# Mutational analysis of a minibinder against a bacterial antibiotic biosynthesis monooxygenase

The starting design is a 63-residue minibinder that lies across the helices and strands of its target, a bacterial antibiotic biosynthesis monooxygenase.

Target sequence: MNIPKALVRPTLFFGAALALIACHTNPGTQTPQKVRLAKVVIDSTQLESYKKILKEEIEASVQKEPGVLTLYAVFEKERPSHLTILEIYASEEAYQSHIKTPHFLKYKNGTAAMVKALELIDADPLIPGLKIK

Starting binder sequence: QLTKEEAIEALKELVENGLADEEELLFYKLALKKNGKWQPVIKDGRVVFYRDEESRKAYEAAQ

Predicted complex (target, then binder):
């Protein structure tokens, strides 16, 4: 093993992951969604540039990828460089396709140096079929 | 402390085991190219990436 035991010792990931795998999608939706919260902190001196690049990525993703149901980004009012993106993909396959698109890769390449912190949190939707009008 | 290569290999292993994903691996590789100080941290079963110690302190204070 090339990593510290602390990095792999949370075998509770496997237990929690197995529980999540056993949690089936609601029968009434027929949509096997992938839902995620992306929590990002941006270097405040680059925030305007970041917003422009993020806007272009989100618009391209929603327009070009039917499997990207939403990428809803919000910036905190009191801490404008702190944002959360609610990401909803129609399926795991749609997500895997999304992260290989030219517009996604352009976003990641163009903004990686602007990021101060990144956390990606898989989430379970309360109402999987609920739409943002 | 892990070297950059060791950290990348550790993250690849997490991806293979379903504990992280390809987006996190991609981001980390790009971040290391721009700033070699990046370290991933396991927190509550998730990977959190910080550019440096100041960024980690600020993020944790915001929680």
């Amino acid at each position: 093993m090339n990593i510290p035991k602390a990095l792999v010792r949370p075998t509770l990931f496997f237990g929690a992951a197995l529980a999540l795998i056993a949690c089936h999608t609601n029968p009434g939706t027929q949509t096997p969604q992938k839902v995620r919260l992306a929590k990002v902190v941006i270097d405040s001196t680059q925030l305007e540039s970041y917003k422009k690049i993020l806007k272009e990525e989100i618009e391209a993703s929603v327009q070009k990828e039917p499997g990207v149901l939403t990428l809803y980004a919000v910036f905190e009012k009191e801490r404008p460089s702190h944002l959360t993106i609610l990401e909803i993909y129609a399926s795991e396959e749609a997500y895997q396709s999304h992260i290989k698109t030219p517009h996604f890769l352009k976003y990641k390449n163009g903004t990686a140096a602007m990021v101060k912190a990144l956390e990606l949190i898989d989430a379970d939707p309360l109402i999987p079929g609920l739409k943002i009008k | 402390q892990l070297t950059k290569e060791e950290a990348i290999e550790a993250l690849k292993e997490l991806v293979e085991n379903g504990l992280a994903d390809e987006e996190e691996l991609l981001f980390y590789k790009l971040a290391l190219k721009k700033n070699g100080k990046w370290q991933p941290v396991i927190k509550d079963g998730r990977v959190v990436f910080y550019r440096d110690e100041e960024s980690r302190k600020a993020y944790e204070a915001a929680q």

The binder's second helix supplies E23, which pairs with target R36 and K108, and F27, which rests against target A112, V115 and L118. Just before this helix, binder D21 also pairs with target R36. Binder F49, on the second strand, and R51, in the following loop, form backbone hydrogen bonds with target L118 and K116 respectively, while Y59 on the third helix covers target V41 and A117.

All structures and binding effects here are model predictions, and experiments might show otherwise. Each step is compared with the parent sequence, the best design up to that point.

## Step 1: G to F at position 45

This mutation is predicted to weaken binding to the target. Binder G45, in a loop, has no stable target contact, whereas the new ring reaches target I3 and the binder shifts position. The loop may need the backbone freedom of glycine more than an added hydrophobic contact. The parent sequence stands.

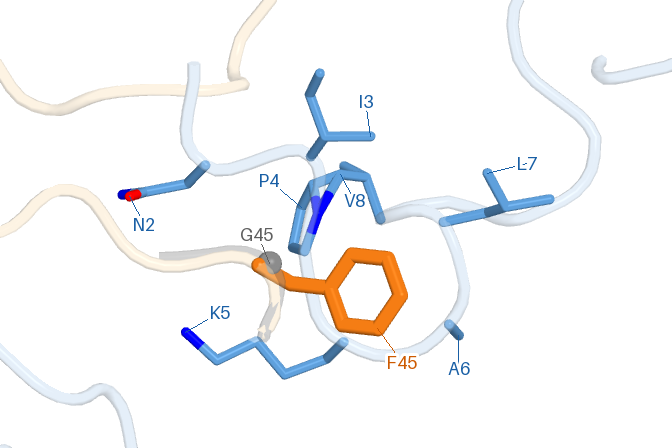
G to F at position 45 near target I3, P4 and K5, with the old side chain gray, the new one orange and target residues blue. In every panel, a dashed line is a polar contact in that particular model; only those that persist from model to model count as bonds in the text.

## Step 2: L to F at position 19, E to P at 24, A to E at 62

Following these mutations, the modelled complex shows impaired binding. Binder F19, in a loop, gains contact with target I21, and E62 in the third helix forms a salt bridge to target R79 and a hydrogen bond to H82. Binder P24 still meets target L120, but the pose moves and binder D21 loses its hydrogen bond to target Y95. Proline may disturb the second helix, although no mutation is isolated. None is kept.

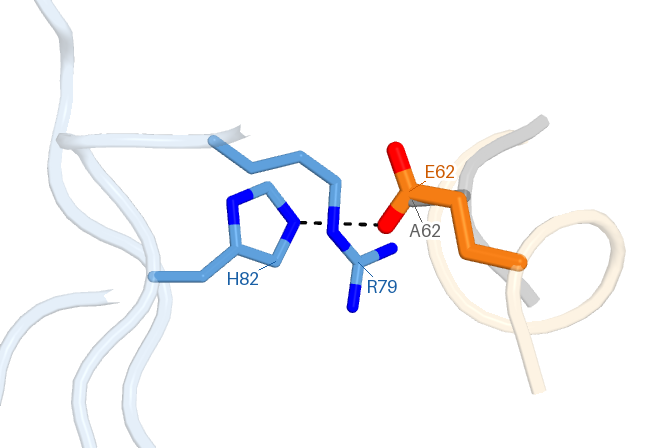
A to E at position 62, with target R79 and H82.

## Step 3: E to F at position 24

Introduce this mutation and the result is a decline in predicted binding. The ring lies against target L120 as the glutamate does, but side-chain packing is lost between binder W38 and target K116, and between binder F49 and target L118. Extra bulk on the second helix may loosen the neighbouring interface. Glutamate stays.

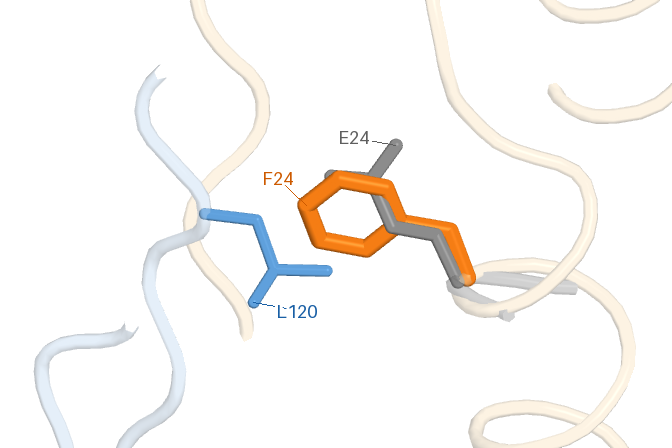
E to F at position 24, with target L120.

## Step 4: I to V at position 42

This mutation leaves predicted binding essentially unchanged. Neither side chain, on the binder's first strand, makes lasting contact with the target, and both are branched residues suited to strands. The parent sequence is retained.

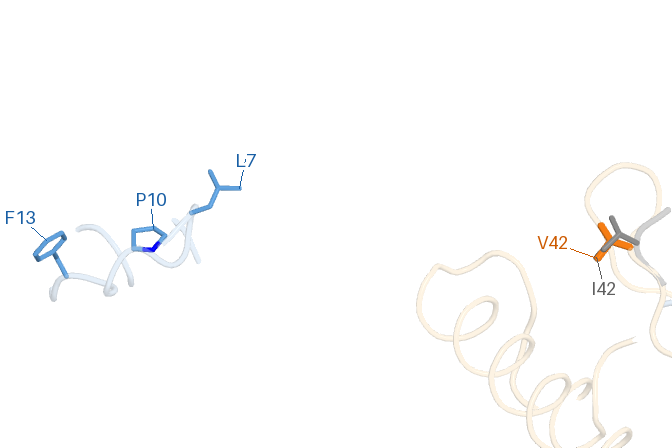
I to V at position 42, with target L7, P10 and F13.

## Step 5: A to K at position 10, I to L at 42, S to T at 55

Following these mutations, the complex shows improved predicted binding, and all three enter the parent sequence. Binder K10 in the first helix and L42 in the first strand have no stable target contact, while T55 in the third helix meets target K116 as serine does. The pose shifts: binder D21 gains a salt bridge to target K34, and binder R46 loses its pairing with target E119. These mixed changes neither explain the gain nor single out a mutation.

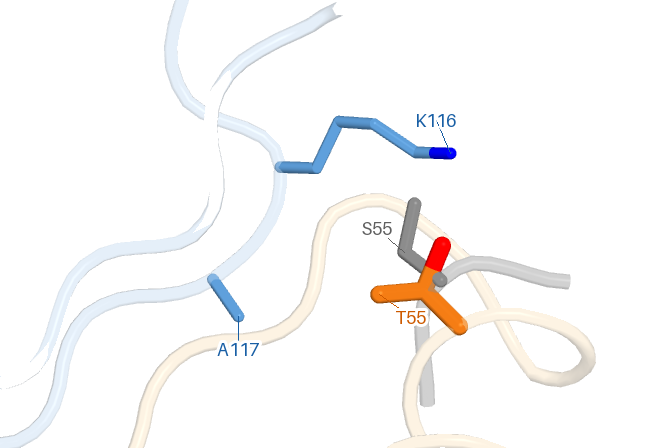
S to T at position 55, with target K116 and A117.

## Step 6: L to F at position 26, F to L at 49, R to S at 51

Introducing this set gives a steep decline in predicted binding, and it is discarded. On the second helix, binder F26 extends beyond leucine's contact with target K108 to reach F104 and L105. Binder L49 and S51 preserve the backbone bonds, but serine gives up the salt bridge to target D43. Crowding against the target helix or the lost charge could be responsible.

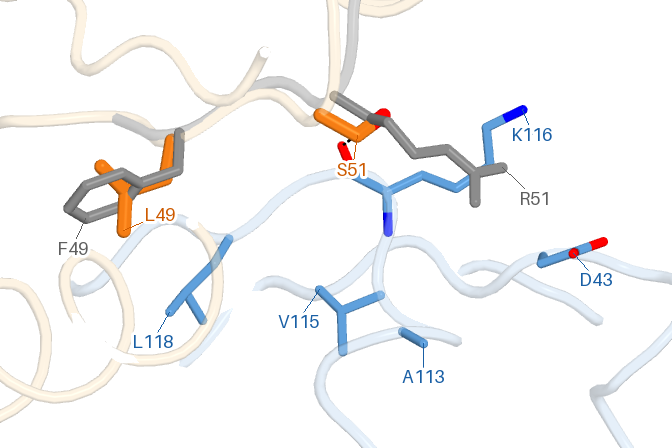
R to S at position 51 and F to L at 49, with target D43, K116 and L118.

## Step 7: K to P at position 4

This mutation is predicted to strengthen binding and is carried forward. Neither residue engages the target, although binder Y59 regains contact with target A117. Proline is often well accommodated at the start of a helix, as here, so it may act by steadying the binder's first helix.

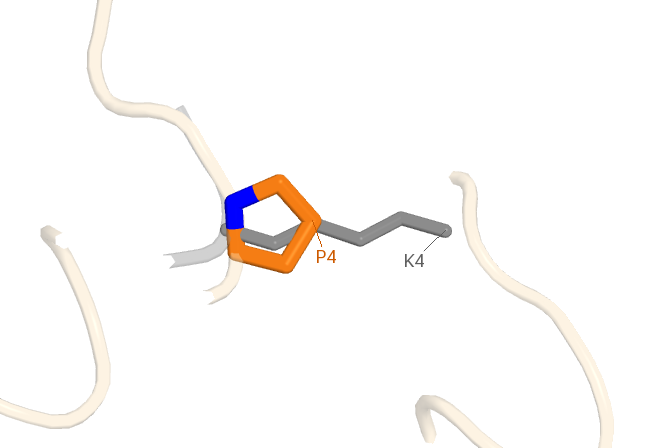
K to P at position 4, with no target residue near enough to draw.

## Step 8: E to K at position 23, L to A at 26, F to L at 49

Following these mutations, predicted binding is severely impaired, and the binder cannot be placed reliably. In the parent sequence, which is retained, E23 pairs with target R36 and K108 and hydrogen-bonds to Y95. Lysine would bring a positive charge into this basic site, while alanine would shorten the side chain resting on target K108. Charge reversal is a plausible cause, but it is not tested alone.

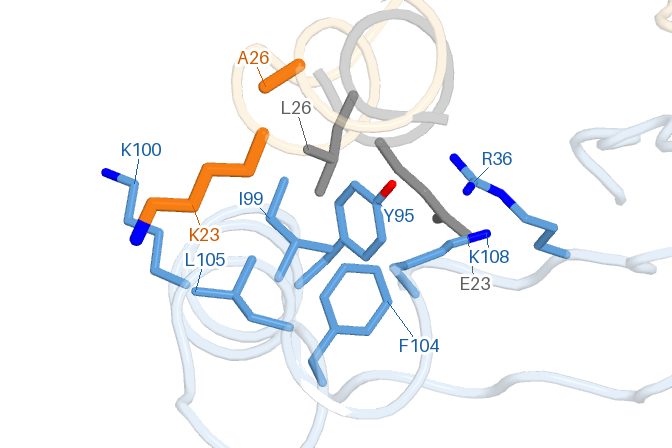
E to K at position 23 and L to A at 26, overlaid on the parent pose beside target R36, Y95, F104 and K108.

## Step 9: F to H at position 27, F to L at 49, R to S at 51

Introduce these mutations and there is no appreciable shift in predicted binding, so the parent sequence stands. Binder H27 keeps the ring's contacts with target A112, V115 and L118 and adds a hydrogen bond to K108. Binder L49 and S51 again keep their backbone bonds. The salt bridge to target D43 is therefore dispensable in this combination. This casts suspicion on binder F26 in step 6, although histidine may be compensating for a loss here.

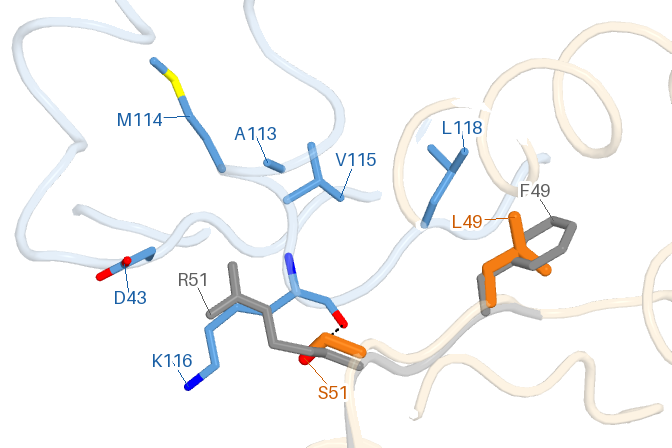
R to S at position 51 and F to L at 49, with target D43, V115, K116 and L118.

## Step 10: D to S at position 21, F to M at 27, R to L at 51

Together these mutations greatly weaken predicted binding and are not kept. Binder S21 hydrogen-bonds to target Y95 but lacks aspartate's salt bridges to target K34 and R36. Binder M27 reaches only L118 of the target's hydrophobic patch, and binder L51 cannot pair with target D43. Losses of charge pairing and packing may both contribute.

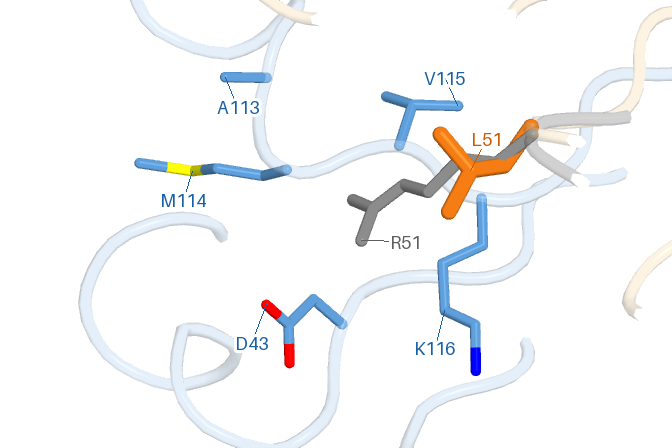
R to L at position 51, with target D43, A113, V115 and K116.

## Step 11: R to P at position 51

Following this mutation, modelled binding is severely impaired, and no dependable bound arrangement emerges. Binder R51 shares a backbone hydrogen bond with target K116, which serine and leucine both preserve. Proline lacks an amide hydrogen and restricts the backbone, so it probably disrupts that pairing. Arginine stays.

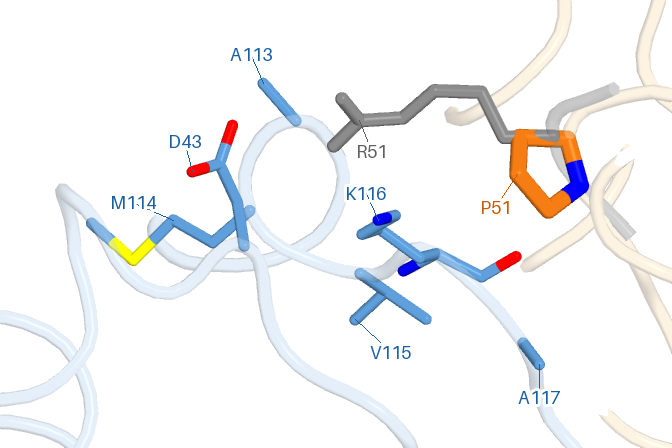
R to P at position 51, overlaid on the parent pose beside target D43, K116 and A117.

## Step 12: K to I at position 43

Introducing this mutation brings a large decline in predicted binding. In the parent sequence, K43 on the first strand forms a salt bridge with target E119, whereas isoleucine makes no lasting contact. Binder R46 takes up the pairing with that glutamate without rescuing the design, suggesting that the two arrangements are not equivalent. Lysine is retained.

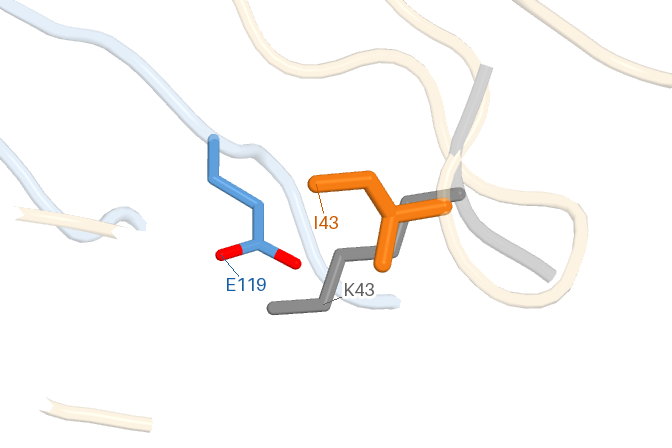
K to I at position 43, with target E119.

## Step 13: E to V at position 22, E to A at 24, Q to G at 63

These mutations are predicted to weaken binding sharply and are discarded. Binder V22, like the glutamate, only grazes the target near I99. Binder A24 loses most of the contact with target L120, and the terminal glycine loses a marginal one with target K39. Reduced packing may matter, as may removing acidic residues that can stabilise the start of the second helix.

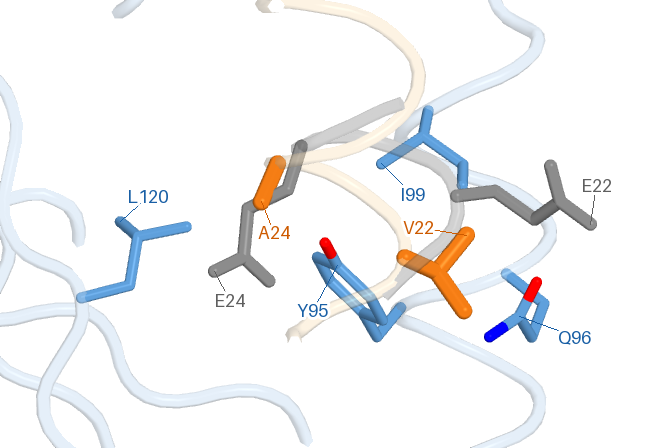
E to V at position 22 and E to A at 24, with target Y95, Q96, I99 and L120.

## Step 14: L to F at position 11

Following this mutation, the complex shows improved computed binding, and F11 joins the parent sequence. This first-helix position has no stable target contact before or after. Elsewhere, binder R46 gains a salt bridge to target E119 and contact with I121, while binder D21 releases target K34 and Y95. The larger side chain may adjust the binder's internal packing and so affect the interface indirectly.

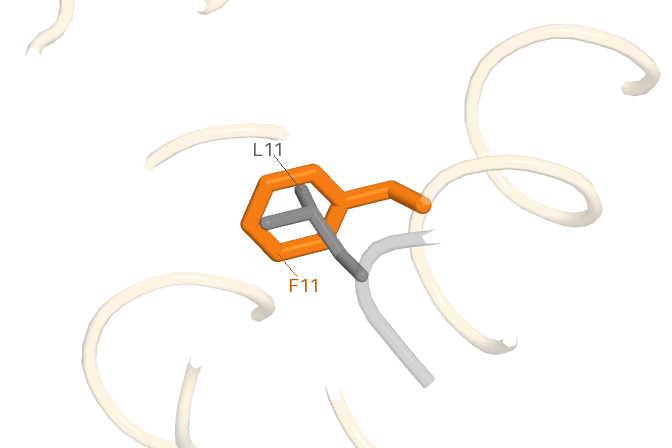
L to F at position 11, with no target residue near enough to draw.

## Step 15: F to Y at position 27

Introduce this mutation and predicted binding falls steeply. Tyrosine retains the contacts with target A112, V115 and L118, and adds contact with K108 and a hydrogen bond to T111, so the contacts alone do not explain the loss. Since the smaller, polar histidine is tolerated in step 9, tyrosine's extra length may be the difficulty. Phenylalanine stays.

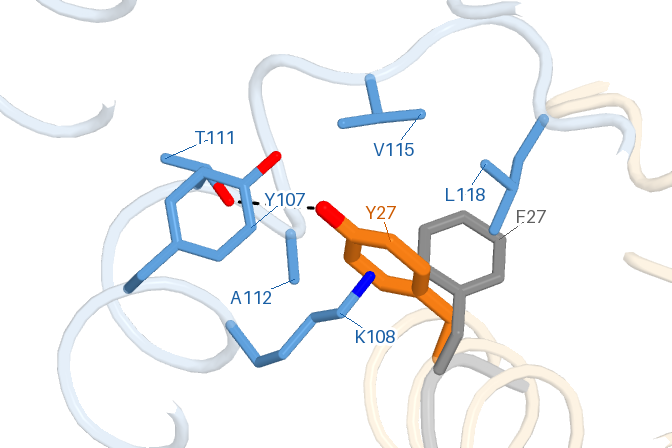
F to Y at position 27, with target K108, T111, A112, V115 and L118.

## Step 16: N to K at position 17, K to E at 33, P to A at 40

These mutations strengthen predicted binding and are all adopted. They lie in the binder's first helix, second helix and first strand respectively, and none of the old or new residues holds a contact with the target. An effect on the binder's fold or surface charge is possible, but the contacts offer no explanation.

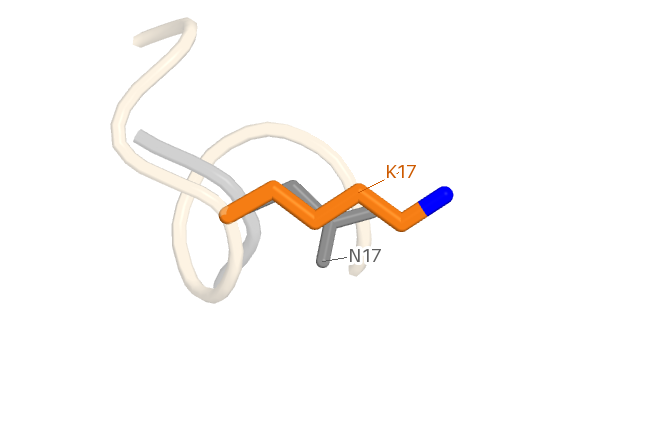
N to K at position 17, with no target residue near enough to draw.

## Step 17: R to F at position 51

Following this mutation, the modelled complex shows greatly impaired binding, and the parent sequence stands. Phenylalanine keeps the backbone bond to target K116 but loses the salt bridge to D43. The binder also shifts, separating its R46 from target E119. Because serine is tolerated without that salt bridge in step 9, a poorly fitting hydrophobic ring probably adds to any cost of the lost charge.

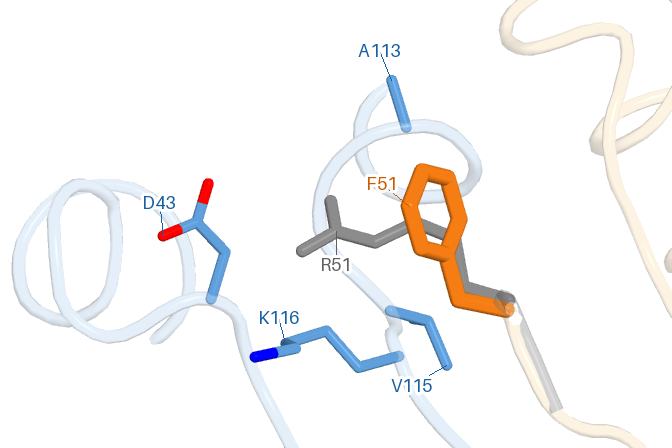
R to F at position 51, with target D43, A113, V115 and K116.

## The resulting design and the target's preferences

The best design comes from step 16 and is predicted to bind far better than the start, with a confidently modelled interface.

Final binder sequence: QLTPEEAIEKFKELVEKGLADEEELLFYKLALEKNGKWQAVLKDGRVVFYRDEETRKAYEAAQ

It carries P4, K10, F11, K17, E33, A40, L42 and T55. Of these, only T55 contacts the target consistently, which suggests that the gains are largely indirect.

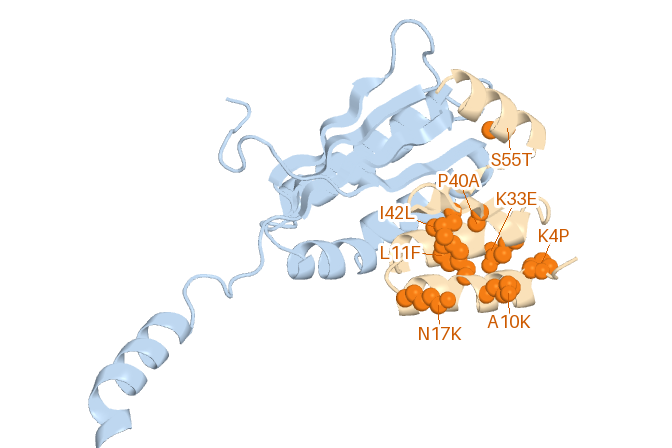
The whole final complex, with the target pale blue, the binder pale orange and side chains that differ from the start as orange spheres.

The predictions favor acidic residues at binder positions 21 and 23, facing the basic site around target R36 and K108, and a compact ring at 27 against target V115 and L118. Binder E24, L26, L30, W38 and Y59 supply the surrounding packing. Binder positions 49 and 51 need backbones able to pair with target L118 and K116, with arginine at 51 also reaching target D43. Basic residues at binder positions 43 and 46 suit the region around target E119.

The predictions disfavor proline or phenylalanine at binder position 51, tyrosine at 27, isoleucine at 43, phenylalanine at 24 or 45 and, on the evidence of a combined change, lysine at 23. Overall, they favor preserving the central contacts and refining the scaffold behind them over adding bulk at the interface.